Interviewer: What is the target, and where is its site?

Designer: It is an HPt domain-containing protein from Thiothrix lacustris. The site is a helical surface mixing hydrophobic and charged side chains. No binder here has been made or tested; structures and outcomes alike are predictions.

Interviewer: The target sequence is: MSNKMFAAMGAVAMQIGEKETIELFQFALPIVIERQHALEQHLRAKEWAEFKQFAHKSIGSVRIYGSERLEVLLRQAHDIDNDGVDLLAYQQELSKEFEAVIDGIREWLAAH

The starting minibinder, 92 residues long, is: SNENLSPEEKKQLIEKAKEEMLQSIKNIRDAIKAQPTPKAAIAAAEKLYEEQKKVLEEYLKNAPESLKEKYELLIIAHELLFLSLIRPVKQQ

Backbone model:
Amino acid sequence: MSNKMFAAMGAVAMQIGEKETIELFQFALPIVIERQHALEQHLRAKEWAEFKQFAHKSIGSVRIYGSERLEVLLRQAHDIDNDGVDLLAYQQELSKEFEAVIDGIREWLAAH
Amino acid sequence: SNENLSPEEKKQLIEKAKEEMLQSIKNIRDAIKAQPTPKAAIAAAEKLYEEQKKVLEEYLKNAPESLKEKYELLIIAHELLFLSLIRPVKQQ
């Protein structure tokens, strides 16, 4: 987990309270996992409208975890059906960054 | 928006917004419990969520630049907490 993600999660705790942040991340964790699976399913099925819409809905919450790379990938969903997009590379990177966020949330919760 | 707010005034504004957001989540939880069906629970929860979301968005719109990121965080936290409450209801 990057120092940036851990710092972003700590900033949430500083602002809304540690207890509230623990509760938020505990409730959010299964949602993040489900969002990853849904996005990956839409991508595999080439359901572009659904993929773009769900990626857009996911951008706001990703900022709270401090993953700049995942945010970029979700914004790139706007162009996912353009010619020249390497879908395999995009899918692999999307999966990697979601797993990094999920692991980061778990590590933050274990430390608090 | 008044960029000359004291540090204490800024803290009080954010604390008020935080308390209102957490009260919204409590009200949503209570409304879900009070409804006779999942469909009614979803409708009541969504109405209460949208009402407070608009309040938080107005705070953000009128906020001095130094507070905008803090209000954005509250808006994100409010949405995530709401989704955590509504998701089990939608899966029934």

Were the binder to carry K70S, in helix 3, how would it fare?

Designer: The starting design has no reliable placement on the target, so Lys70's contacts are unknown. The mutant is predicted to be on par, and its placement stays uncertain. Only improvements replace the parent sequence, the best design so far, so K70S is dropped.

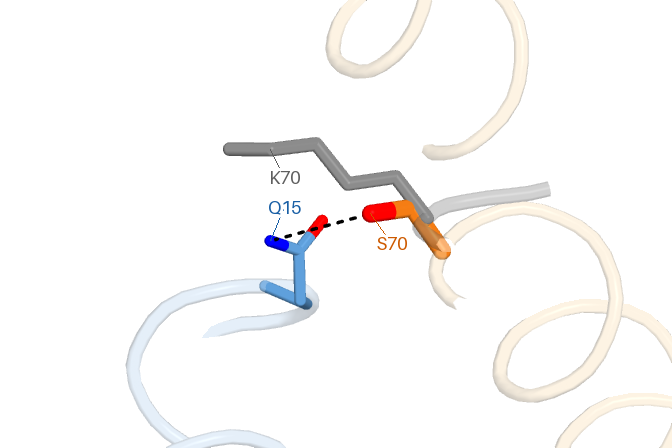
K70S near target Gln15, with the old side chain gray, the new one orange and target residues blue. Each close-up shows one of several predicted models, with close polar atoms joined by dashes; some don't hold up in repeat predictions, and the text doesn't count them.

Interviewer: Do L74A, L80I and L81E, all in helix 3, make it less effective?

Designer: Yes, predicted binding is worse, still without a settled position. Losing hydrophobic surface may hurt, but no substitution can be singled out.

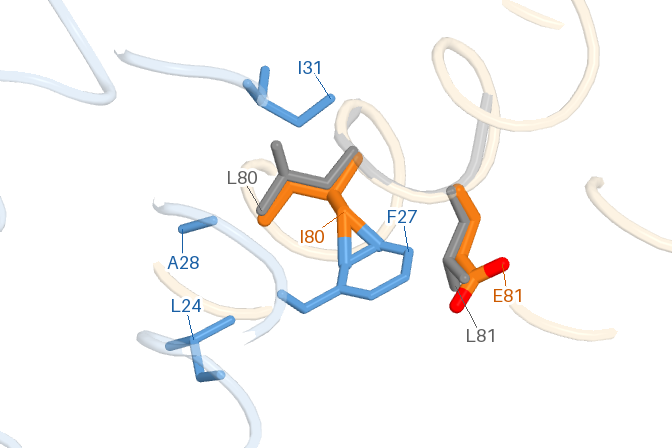
L80I and L81E near target Leu24, Phe27, Ala28 and Ile31, with the old binder overlaid on the new pose.

Interviewer: Estimate whether K18R in helix 1, with L80F and L83R, improves, impairs or maintains binding.

Designer: It is expected to impair binding. With the placement unresolved, contacts cannot say why.

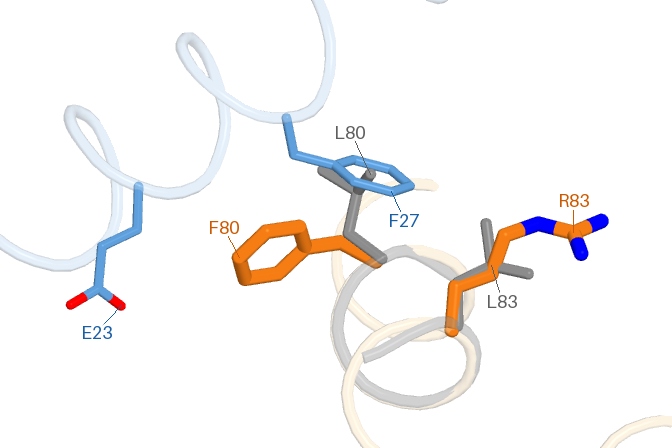
L80F and L83R near target Glu23 and Phe27, with the old binder overlaid on the new pose.

Interviewer: How would a mutant with Y71V, L81V and R87V fare?

Designer: Worse, by prediction, and again without dependable docking. Valine favors helices poorly, so three together might unsettle helix 3.

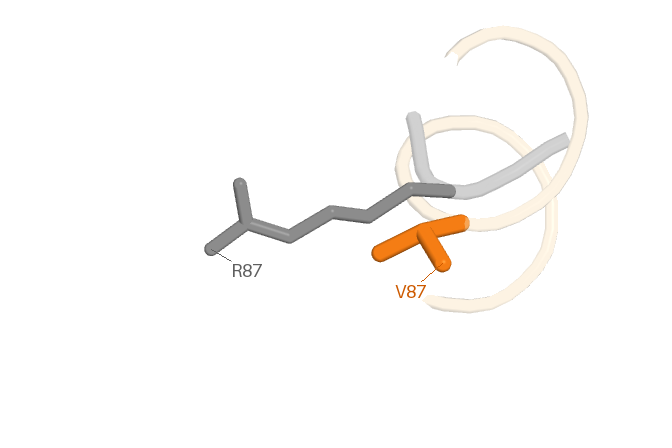
R87V, with the old binder overlaid on the new pose and no target residue close enough to draw.

Interviewer: Does S84F alone weaken binding?

Designer: Yes, in the prediction. Neither version has trustworthy contacts, though a bulky ring may fit poorly at this spot on helix 3.

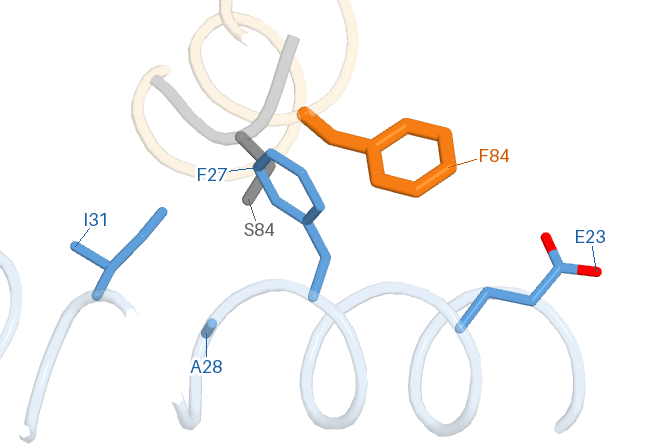
S84F near target Glu23, Phe27, Ala28 and Ile31.

Interviewer: What is your estimate for Q52L in helix 2, with L73N and S84I?

Designer: Modelled binding is impaired, and the placement remains unclear. Position 84 grows again, but the other substitutions could be responsible.

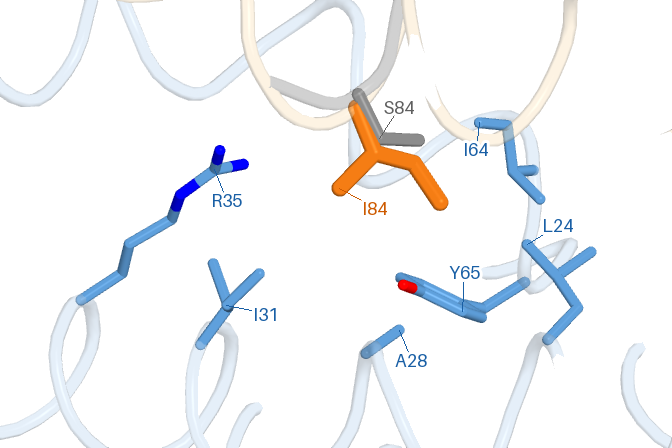
S84I near target Leu24, Ala28, Ile31, Arg35, Ile64 and Tyr65, with the old binder overlaid on the new pose.

Interviewer: How would L81F compare with the parent sequence?

Designer: Leu81 has no assignable contacts. The mutant is predicted to bind better, and now takes a definite position, with Phe81 against target Ile16, Glu20 and Leu24. The broad ring probably covers this partly hydrophobic patch better than leucine. L81F is carried forward.

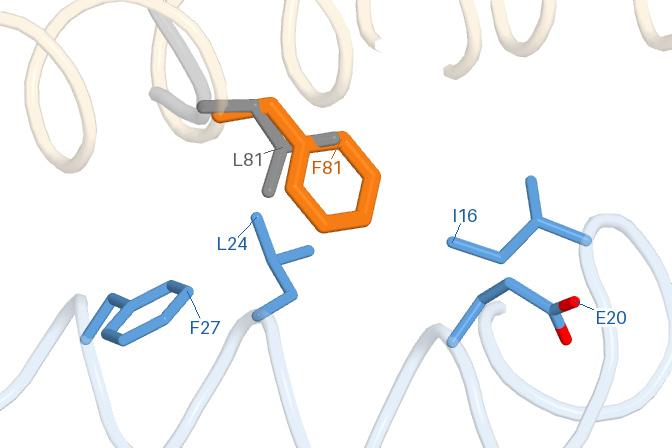
L81F near target Ile16, Glu20, Leu24 and Phe27.

Interviewer: Do I25V, E69D and E72D make the binder less effective?

Designer: Binder Ile25 and Glu69 make no lasting target contact, while Glu72 grazes target Arg63. No, the mutant is predicted to be more effective. Asp72 forms a salt bridge with that arginine, while Val25 and Asp69 stay uninvolved. The charge pairing may explain the gain, though it is not isolated. All three are kept.

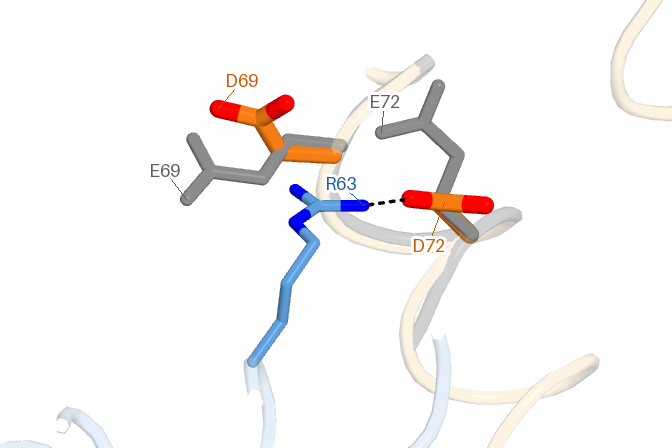
E72D and E69D near target Arg63.

Interviewer: Does L73I improve, impair or maintain binding?

Designer: Leu73, in helix 3, rests against target Val12 and Gln15. Predicted binding is maintained. Isoleucine touches the same residues, so the two similarly sized hydrophobic side chains seem interchangeable here. Leucine stays.

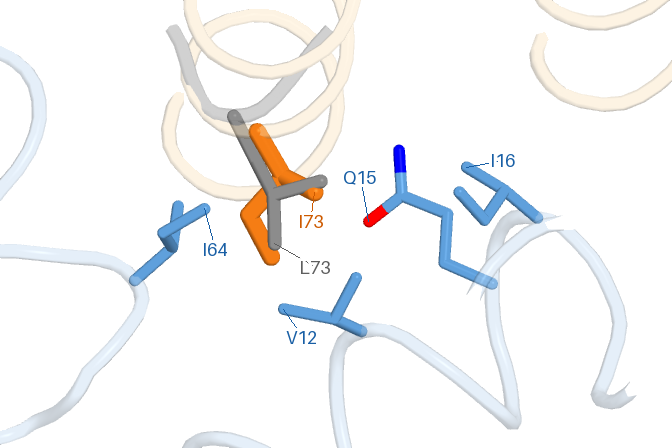
L73I near target Val12, Gln15, Ile16 and Ile64.

Interviewer: Were it to carry R29M, D72P and L73Q, how would it fare?

Designer: Arg29, in helix 1, brushes target Glu23 and Phe27; Asp72 pairs with target Arg63; Leu73 meets target Val12 and Gln15. The prediction is far worse, and the binder loses its defined placement. Proline removes the charge and may distort helix 3, while glutamine makes a hydrophobic contact polar. Their shares cannot be separated.

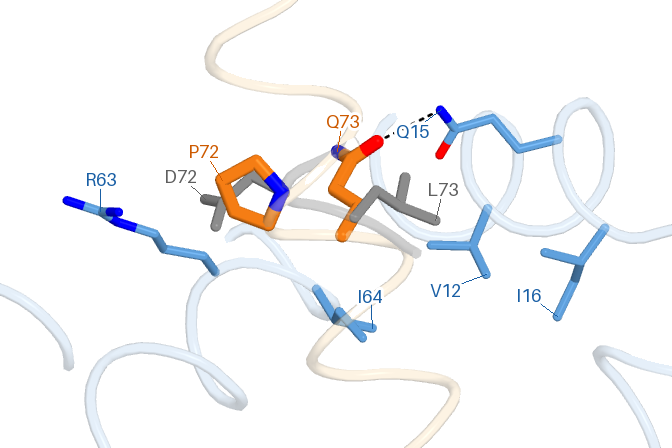
L73Q and D72P near target Val12, Gln15, Ile16, Arg63 and Ile64.

Interviewer: Do R29K, F82Y and S84G reduce binding?

Designer: Arg29 has only those glancing contacts, and binder Phe82 no steady ones. Ser84 lies against target Phe27 and hydrogen-bonds to its backbone. No, predicted binding is far better, and this becomes the parent sequence.

Lys29 forms a salt bridge with target Glu23, Tyr82 stays uninvolved, and Gly84 just grazes target Phe27 and Ile31. Binder Ala77 now meets target Leu24, and Phe81 regains contact with target Ile16 and Glu20. Removing the serine side chain may let helix 3 settle closer, but the credit belongs to the combination.

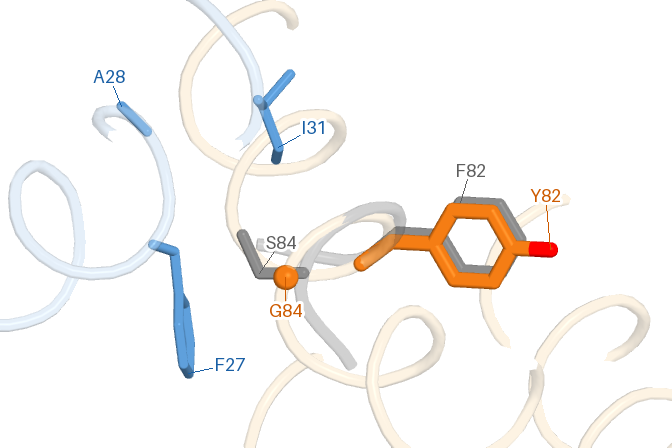
S84G and F82Y near target Phe27, Ala28 and Ile31.

Interviewer: Estimate the effect of D72E, F81L and G84A.

Designer: In this parent sequence, Asp72 only skims target Arg63, Gly84 makes its light contacts, and Phe81 spans target Ile16, Glu20, Glu23, Leu24 and Phe27. Computed binding is greatly impaired.

Leu81 reaches only target Leu24. Glu72 bridges to target Arg63, Ala84 presses on target Phe27 and Leu73 gains target Ile64. However, the binder loses Lys29's salt bridge, Lys70's backbone hydrogen bond with target Gln15 and Leu85's contact with target Phe27. Less coverage at 81 and more bulk at 84 may shift the helix.

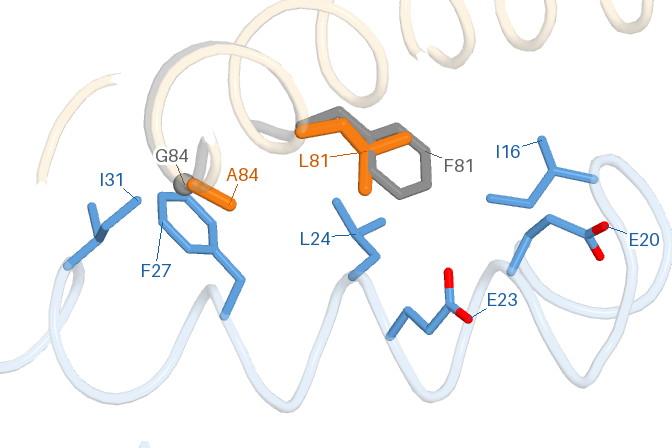
F81L and G84A near target Ile16, Glu20, Glu23, Leu24, Phe27 and Ile31.

Interviewer: How would D72L, L73I and Q91L fare together?

Designer: Asp72 and Gln91 lightly touch target Arg63 and Glu34 respectively, and Leu73 meets target Val12 and Gln15. The mutant is predicted to be on par. Leu72 lies along target Arg63, binder Ile73 and Leu74 contact target Gln15, and Leu91 has no steady partner. An acid at 72 therefore seems dispensable here. None is kept.

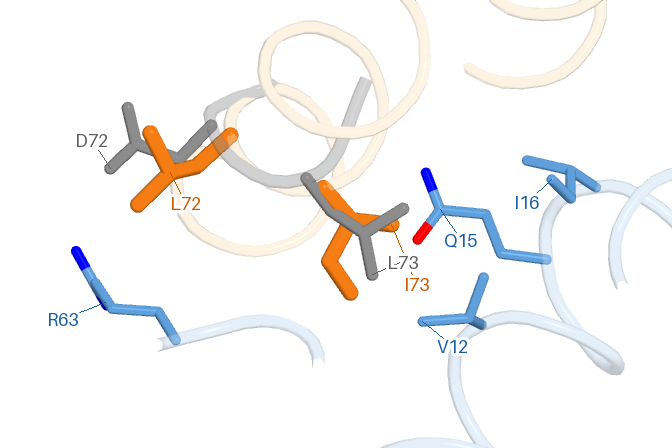
L73I and D72L near target Val12, Gln15, Ile16 and Arg63.

Interviewer: Do K18V, K29N and F81K render it less effective?

Designer: Lys18 rests on target Ile16, Lys29 pairs with target Glu23, and Phe81 covers its broad patch. No, the mutant is expected to be about equally effective.

Asn29 loses the pairing, but Lys81 forms salt bridges with target Glu20 and Glu23, hydrogen-bonds to the former's backbone, and lies against target Leu24 and Phe27. Val18 touches target Gln15 and Ile16, and binder Ile14 also reaches that glutamine. Lysine's long stem and charged tip plausibly compensate for the ring. The parent sequence stands.

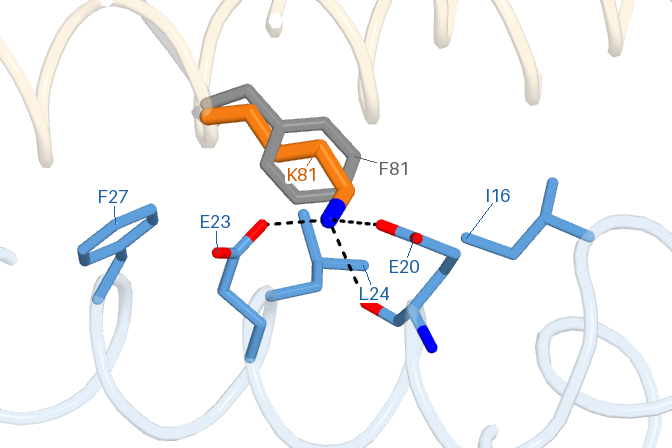
F81K near target Ile16, Glu20, Glu23, Leu24 and Phe27.

Interviewer: Would A77P improve, impair or maintain binding?

Designer: Ala77, within helix 3, sits against target Leu24. Modelled binding is maintained. Proline keeps that contact and binder Leu74 gains target Gln15, while Lys70's hydrogen bond and Leu73's contact with target Val12 disappear. Proline often disrupts helices, but a local adjustment may accommodate it here. Alanine stays.

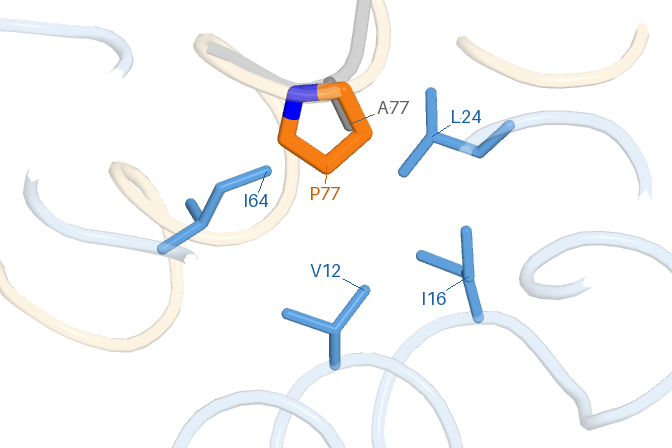
A77P near target Val12, Ile16, Leu24 and Ile64.

Interviewer: And how would A77M compare?

Designer: It replaces the same alanine beside target Leu24, and is predicted to be on par. Methionine reaches target Val12, Ile16, Leu24 and Ile64, and binder Asp69 and Asp72 bridge to target Arg63. Yet Lys70's hydrogen bond goes, as does Leu73's packing with target Val12 and Gln15. Gains and losses probably cancel, and it is not adopted.

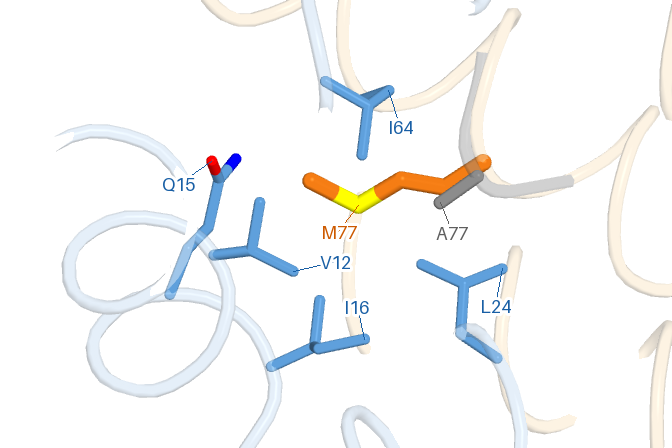
A77M near target Val12, Gln15, Ile16, Leu24 and Ile64.

Interviewer: Do K18R, K29Y and L74Y weaken binding?

Designer: Lys18 contacts target Ile16, Lys29 pairs with target Glu23, and Leu74 skims target Gln15 and Ile16. No, predicted binding is about the same.

Arg18 bridges to target Glu20 and hydrogen-bonds to target Ile16's backbone, Tyr74 bonds to target Gln15's backbone, and both lean on that isoleucine. Binder Leu73 gains target Ile64. Meanwhile Tyr29 disengages, Lys70 loses its hydrogen bond, and Phe81 leaves target Ile16 and Glu20. It looks like an even trade, and the parent sequence stands.

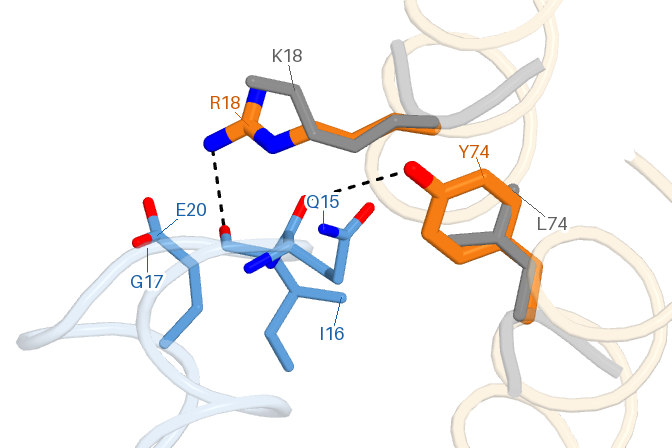
K18R and L74Y near target Gln15, Ile16, Gly17 and Glu20.

Interviewer: Which design is best overall?

Designer: The one carrying I25V, R29K, E69D, E72D, L81F, F82Y and S84G. It has a confidently modelled interface and is predicted to bind far better than the start.

Its sequence is: SNENLSPEEKKQLIEKAKEEMLQSVKNIKDAIKAQPTPKAAIAAAEKLYEEQKKVLEEYLKNAPESLKDKYDLLIIAHELFYLGLIRPVKQQ

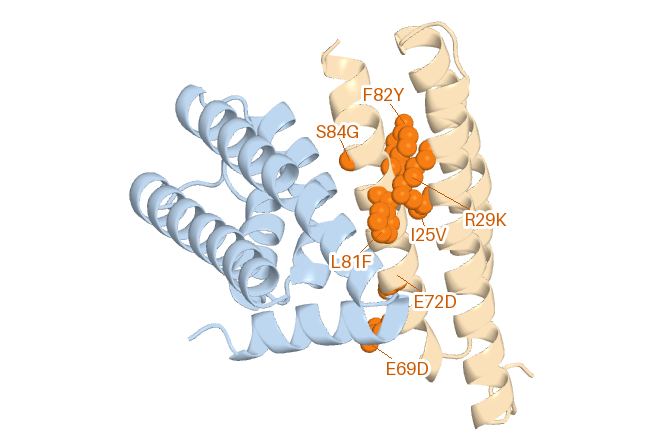
The final complex, with the target pale blue, the binder pale orange and side chains that differ from the start as orange spheres.

Interviewer: What does this target want from a binder?

Designer: The predictions favor a hydrophobic face on helix 3: binder Leu73, Ile76, Ala77, Leu80, Phe81 and Leu85, covering target Val12, Ile16, Leu24, Phe27 and Ile64. Position 81 suits a far-reaching side chain. Phenylalanine helps on its own, and lysine holds level in one combination. Position 77 accepts alanine, proline or methionine.

Around that face, the favored design sets binder Lys18 and Leu22 against target Ile16 and Glu20, Lys70 against target Gln15, and the positive Lys29 and Arg87 opposite target Glu23 and Glu34, although Lys29 appears replaceable.

The predictions favor glycine at 84 and discourage bulk there. They also discourage leucine, valine or glutamate at 81, and proline at 72 together with glutamine at 73, though much of that evidence comes from combined substitutions. Extra contacts bring little predicted benefit when they displace existing ones.